# Designing a minibinder against a bacterial NifU family protein

How does a helical binder grip a surface that is partly greasy and partly charged? This site on a bacterial NifU family protein is built largely from strands, which display valine, leucine and methionine among polar groups and exposed backbone, with charged residues alongside. A binder has to cover the nonpolar atoms while leaving the polar ones either a partner or access to water.

The target sequence: MSDLVQIVAEPTPNPNSMKFSWGSPVLDEGGPFDFPNAAAAEKSSPLAARIFRQNGVLGVFIARDFVSVTRHPGVGWEGLQGGIADVLREHVASGEAAVSAEAVTAPPAADPGDIESRIRAILDRDIRPAVAMDGGDIQFVGYNAGVVMLQMKGSCSGCPSSTATLKMGVENRLRQEIPEITEVLAMM

The starting binder, 65 residues long: SYYYELKKALMKYSERLGIPEDYFNKINDPDFYKKEGLKLPETKEEMREYIRVFVKYLNEYLANQ

Predicted starting complex, target first:
């Protein structure tokens, strides 16, 4: 049938991020997943890899019910949005999973005593569910010398006042459980 | 050394962010940071200062892409 699924593209508080959905689950299980670059996408998600082939894509975030795409600020949404929608329609029509079965069933297990895994656990439990309601996410990038580095994804990236408030809240929450953390730095 | 371990960590973080290796090598050059008043770090606080400047340049790169 030529009736393709309708892809809804919604602006977010972050002008460099667009949220795409189509009224049914993107993921059947697992997630959300963030793909900060094409190399990460090639490893775990043919869908994200195809989105990265569009000109100006800096990030792809795949949640249960939506996909958010982060653009390079110098690239307009006009052409990019349509190309992303075409990729998503093809994905839905294919019936393929958005991420590989390996990514779904066995996310990389960090050592339970590892400070990075402790930070991720707190983010997953206390922060990420609320942020996802607005079409965004926070991704752990790194930890060193008491400094936590996070990347703001989807609607959370590129909006300075929202980012500053969220960064402060994350910093306070993390320090309550991991006192050796001294600060949180955000990347857009 | 502290700097060597920090450099390895920063490379890992840059890879997670998709930063091109050429850009990483440019901004991780100790001479690049001299104008920011930084030296090779020997203490945790010096590492934190180095990380803050590194993140500053990463954010500038990401904003200009």
């Amino acid at each position: 049938m030529s009736d393709l699924v309708q892809i809804v593209a919604e602006p977010t508080p972050n002008p460099n991020s667009m949220k795409f959905s189509w009224g049914s689950p993107v993921l059947d299980e697992g997630g959300p997943f963030d793909f900060p670059n094409a190399a990460a996408a090639e490893k775990s998600s043919p869908l994200a890899a195809r989105i990265f082939r569009q000109n100006g894509v800096l990030g792809v975030f795949i949640a249960r019910d939506f996909v958010s795409v982060t653009r390079h600020p110098g690239v307009g949404w006009e052409g990019l949005q349509g190309g992303i929608a075409d990729v998503l329609r093809e994905h839905v029509a294919s019936g393929e999973a958005a991420v590989s079965a390996e990514a779904v069933t066995a996310p990389p297990a960090a050592d339970p005593g590892d400070i990075e895994s402790r930070i991720r656990a707190i983010l997953d439990r206390d922060i990420r569910p609320a942020v996802a309601m607005d079409g965004g996410d926070i991704q752990f990038v790194g930890y060193n010398a008491g400094v936590v580095m996070l990347q703001m994804k989807g609607s959370c990236s590129g909006c300075p006042s929202s980012t500053a408030t969220l960064k402060m809240g994350v910093e306070n929450r993390l320090r309550q459980e991991i006192p050796e953390i001294t600060e949180v730095l955000a990347m857009m | 050394s502290y700097y060597y371990e920090l450099k390895k960590a920063l490379m890992k973080y840059s890879e997670r962010l998709g930063i091109p290796e050429d850009y990483f090598n440019k901004i991780n050059d100790p001479d690049f940071y001299k104008k920011e008043g930084l030296k090779l770090p020997e203490t945790k606080e010096e590492m934190r200062e180095y990380i803050r400047v590194f993140v500053k340049y990463l954010n500038e790169y990401l904003a200009n892409q």

All structures and binding effects here are computed estimates that would need confirming by experiment.

The binder starts out using two helices. From helix 1, Y13 and L17 lie against target V141 and its surroundings, while K12 and R16 form salt bridges with target E116. Helix 4 runs across target A145, V147, M149, L185 and M187, and its R52 pairs with target E183. We compare each candidate with the reference, meaning the best design so far.

1. Do Y13F, V55A and L62F together hurt or help binding? They are predicted to help. In helix 1, F13 gives up the tyrosine's hydrogen bond to the backbone of target Y143 but packs against that residue, still covering target V141, G142 and M149. In helix 4, the smaller A55 keeps target L185 and lets go of M149 and M187, while position 62 goes from grazing target M187 and M188 to having no lasting contact. Binder A9 and R16 gain packing on target N144 and V141, respectively. Trimming side chains may let the helices settle better, though no single replacement can take the credit. All three carry forward.

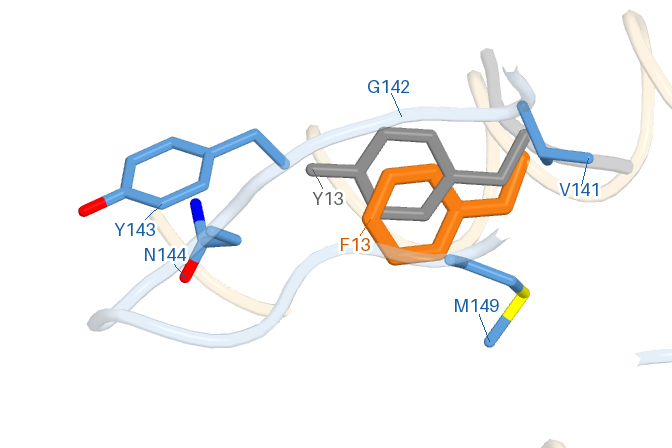
Y13F beside target V141, G142, Y143 and M149, with the old side chain gray, the new one orange and target residues blue. Dashes in these pictures mark polar contacts in a single prediction; some don't hold up in repeat predictions, and the text doesn't count them.

2. Should the candidate with A55L and N59I be considered a downgrade? Yes, a large predicted downgrade. In the reference, A55 touches target L185, while N59, a turn along helix 4, rests on target M187 and hydrogen-bonds to the backbone of A186 and M188. The candidate cannot be placed reliably, so its contacts are unknown. Isoleucine's side chain cannot make those hydrogen bonds, and leucine may crowd the interface; either could be responsible. The reference stays.

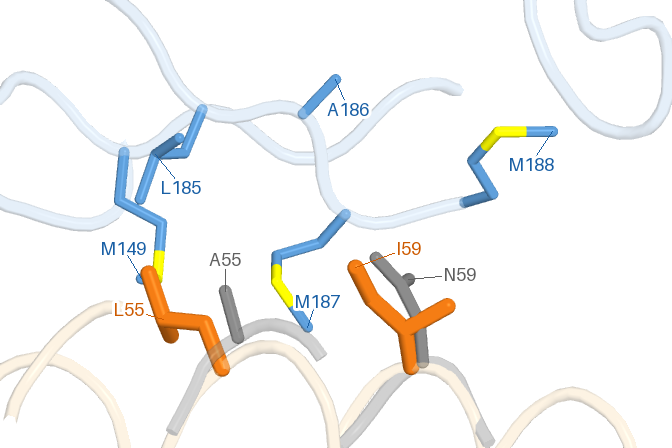
N59I and A55L laid onto the earlier design's pose, near target M149, L185, A186, M187 and M188.

3. Is it true or false that the I51F candidate binds less tightly than the reference? False; it is predicted to bind more tightly. Isoleucine and phenylalanine at this helix 4 position both lie against target N144 and V147, but the binder shifts, and its K44 now reaches target A145. The broad, flat ring plausibly fits this patch better than a branched chain. Here the gain belongs to a single replacement, and I51F joins the reference.

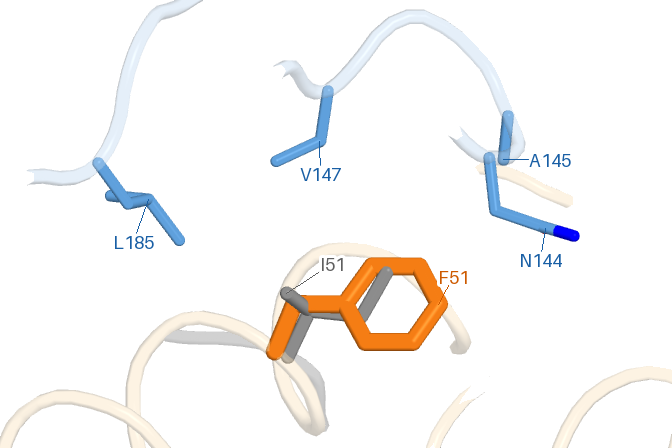
I51F with target N144, A145, V147 and L185.

4. What binding outcome should we expect from K39P? Likely one comparable to the reference. Neither lysine nor proline holds on to the target from this loop. Proline restricts the backbone, and the pose does move, but without evident benefit, so K39 stays.

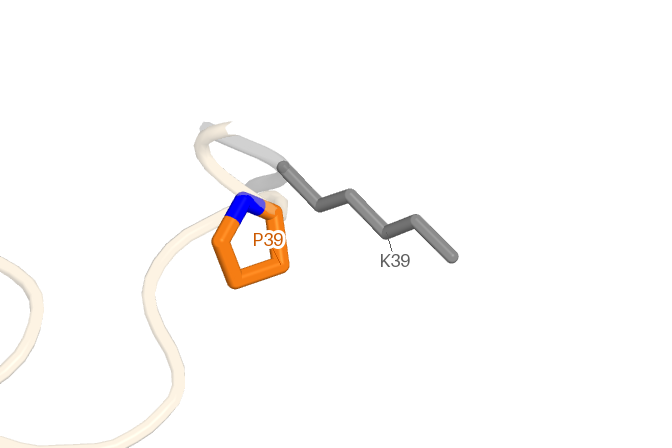
K39P, with no target residue close enough to draw.

5. Would F13Y, D22E and D31E be a step backward? Yes, predicted binding worsens. Y13 recovers its hydrogen bond to the backbone of target Y143 but stops packing on that residue, and binder A9 loses target N144. Positions 22 and 31, in helices 2 and 3, stay out of the interface. The hydroxyl is therefore the natural suspect, although it is not tested alone: a hydrogen bond need not repay the cost of shedding water and disturbing packing. None of these is kept.

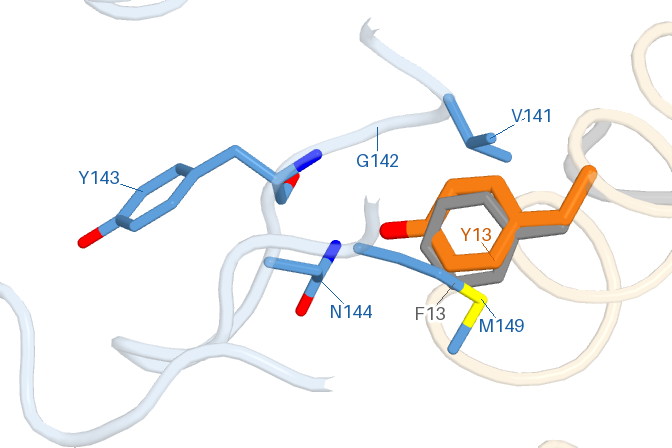
F13Y with target V141, G142, Y143, N144 and M149.

6. Does combining E21D, D22P and R52Y help or hurt? The prediction is that it hurts. On helix 4, R52 forms a salt bridge with target E183 and leans on L185. Tyrosine touches both and hydrogen-bonds to E183, but carries no positive charge. Losing the charge pair may be the cost. Positions 21 and 22 engage the target neither before nor after, yet proline could also alter helix 2. The reference is unchanged.

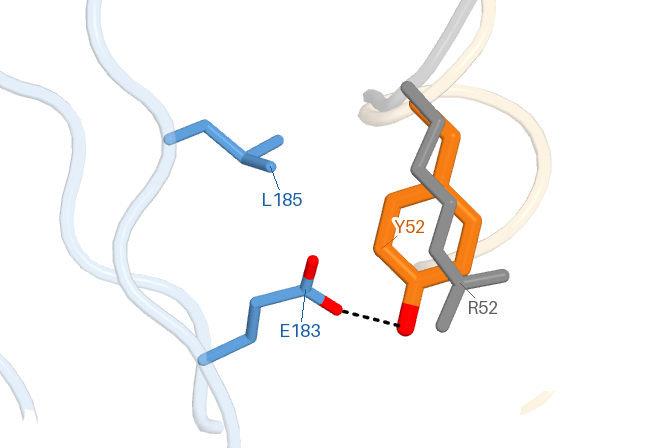
R52Y beside target E183 and L185.

7. Should we count Y4L as a downgrade? No, it is modelled as essentially a lateral move. Although position 4 belongs to helix 1, neither the ring nor the leucine has a persistent partner on the target, which probably explains the indifference. Y4 remains.

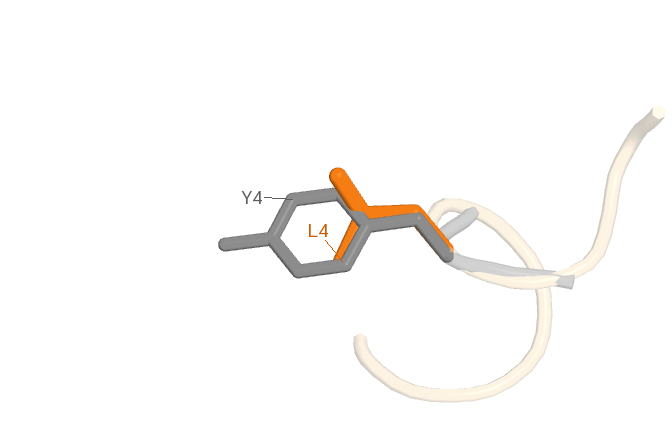
Y4L, with no target residue within drawing distance.

8. True or false: does E15Q loosen binding? False; computed binding is roughly equal. The replacement removes a negative charge from helix 1 while preserving shape, and neither side chain settles against the target. We keep E15.

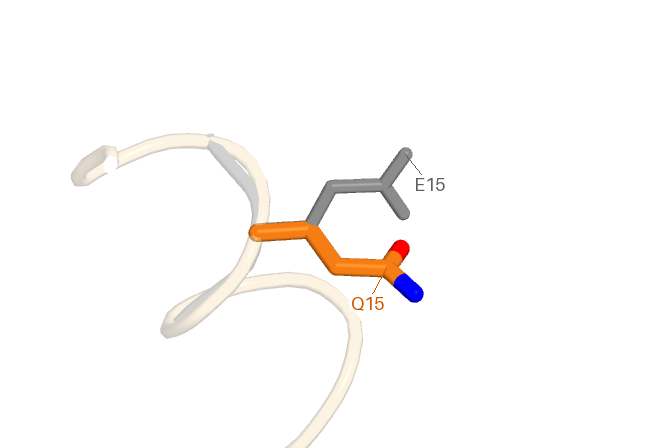
E15Q, with no target residue near enough to show.

9. How should we expect R16E with D29S to fare? Binding is likely to be severely impaired. R16, in helix 1, pairs with target E116 and hydrogen-bonds to the backbone of target V141, despite the like charge of target R120 nearby. Glutamate retains only the packing on V141, and the pose shifts. Loop position 29 is out of contact in both forms. One reasonable inference is that a negative charge is unwelcome near target E116, though D29S may contribute. Both are discarded.

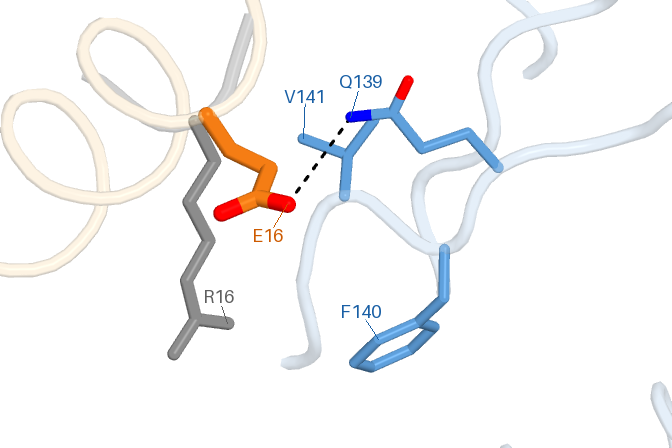
R16E beside target Q139, F140 and V141.

10. Would L40P with L58T set the binder back? No, this is a predicted step forward. In helix 4, the smaller, more polar threonine rests on target M187 as leucine does, while loop position 40 remains clear of the target. The binder repositions, and its R52 loses packing on target L185. These contacts do not explain the gain; a stiffer loop or less bulk against the methionine might. Both replacements enter the reference.

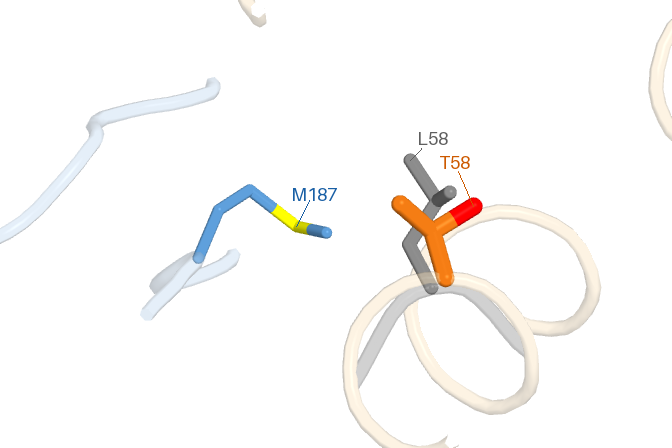
L58T next to target M187.

11. Does R16K hurt or help? Neither, according to the prediction. Lysine still lies against target V141 but loses both the backbone hydrogen bond there and the salt bridge to target E116. It also avoids the close approach to target R120. Perhaps these effects cancel, or perhaps arginine's polar contacts are worth less than they appear. The reference keeps R16.

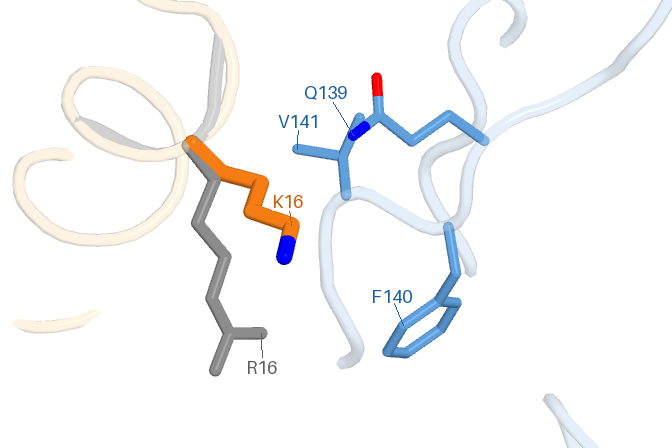
R16K beside target Q139, F140 and V141.

12. Is A9K a downgrade from the reference? Yes, and the computed loss is large. Both side chains touch target N144 from helix 1, but with lysine, contacts disappear over on helix 4: binder M47 leaves target A145, and binder F51 leaves target V147. This suggests that a long, charged side chain fits poorly here and pries at the neighboring packing. A9 stays.

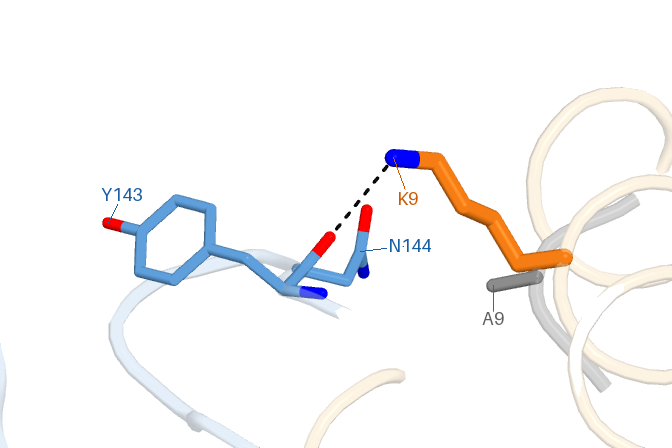
A9K with target Y143 and N144.

13. Is it true that the E15D candidate binds less tightly? No, predicted binding is about equal. Where glutamate has no regular partner, the shorter aspartate makes a hydrogen bond from helix 1 to target N14. Such a bond may merely substitute for one to water, and the replacement is not adopted.

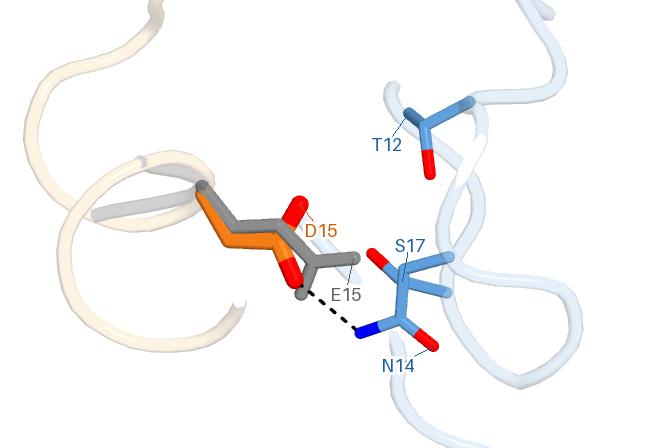
E15D near target T12, N14 and S17.

14. What is the expected outcome of G18A? Binding is likely comparable to the reference. The loop seems to tolerate an added methyl group, and neither residue makes sustained contact with the target. G18 is retained.

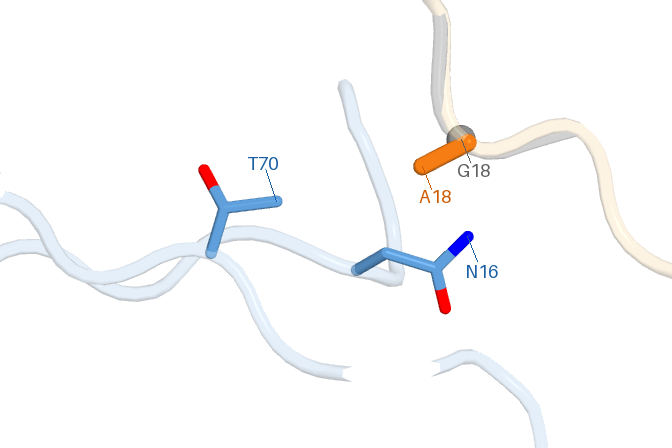
G18A near target N16 and T70.

15. Would E5K, P20K and F54A together be a step backward? Yes, modelled binding worsens sharply. In the reference, E5 in helix 1 just brushes target N144, loop residue P20 has no stable contact, and F54 in helix 4 covers target M149. No trustworthy pose emerges for the candidate. Removing a ring from methionine's nonpolar surface is a plausible cause, but the added positive charges and the lost proline could matter too. The reference stands.

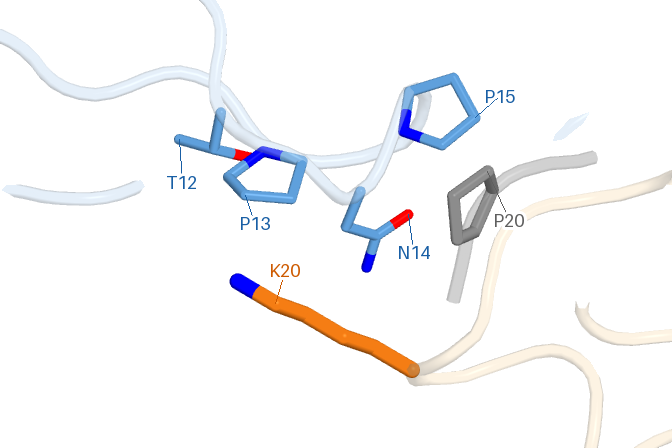
P20K laid onto the earlier design's pose, near target T12, P13, N14 and P15.

16. Do F13R and R16M help or hurt? They are predicted to hurt badly. In helix 1, R13 still covers target V141, G142 and M149 and adds a hydrogen bond to target N144. M16 keeps the packing on target V141 but none of arginine's polar contacts. Binder A9, M47 and F51 also lose their hold on target N144, A145 and V147, respectively. A charge on the nonpolar patch may be unsettling both helices, although we cannot separate the two replacements. Neither is kept.

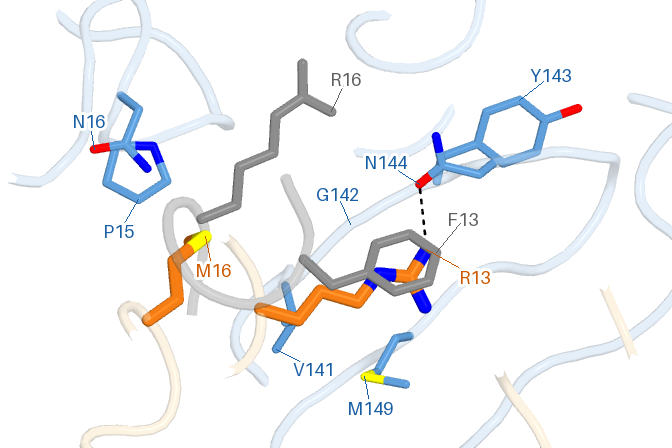
F13R and R16M with target residues including V141, G142, N144 and M149.

17. Should F13L with F54Y be considered a downgrade? Yes, a steep one by prediction. L13 touches the same target residues as the phenylalanine, V141, G142 and M149, and Y54 still meets target M149, so the contacts alone offer no explanation. Leucine may cover the strand less well than a flat ring, or the new hydroxyl may be costly to bury. The reference keeps both phenylalanines.

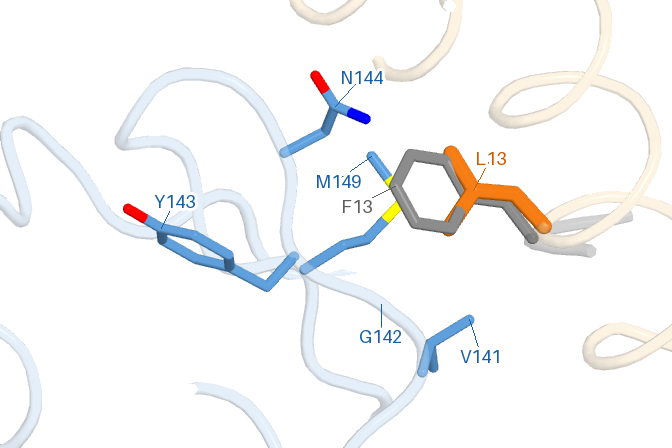
F13L with target V141, G142, Y143, N144 and M149.

The best design overall is candidate 10, which carries Y13F, L40P, I51F, V55A, L58T and L62F. Its predicted binding is far better than that of the starting binder, and its interface is modelled with confidence.

Its sequence: SYYYELKKALMKFSERLGIPEDYFNKINDPDFYKKEGLKPPETKEEMREYFRVFAKYTNEYFANQ

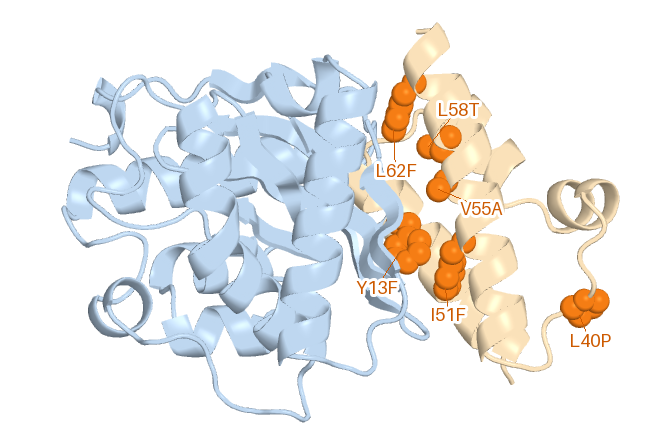
The whole final complex, with the target pale blue, the binder pale orange and side chains that differ from the start as orange spheres.

So what does this target want from a binder? On helix 1, the predictions favor a small A9 against target N144, phenylalanine at 13 over target V141, G142 and M149, and a long, positive side chain at 16, where arginine and lysine do about equally well. Binder L17, never varied, adds nonpolar cover for target V141 and M187.

On helix 4, they favor phenylalanine over isoleucine at 51, against target N144 and V147. Evidence from combined replacements also points to F54 on target M149, compact A55 and T58 by target M187, a positive R52 opposite target E183, and the amide of N59 bonding to the backbone of target A186 and M188. Binder K44, M47 and R48 gather around target A145, with alternatives untested.

The predictions argue most directly against lysine at binder position 9. More tentatively, they disfavor a hydroxyl, a charge or loss of the ring at 13, an acid at 16, loss of the charge at 52, alanine or tyrosine at 54, and extra bulk at 55 combined with a nonpolar residue at 59. Overall, they favor close nonpolar packing across the strands, with positive side chains near the target's glutamates.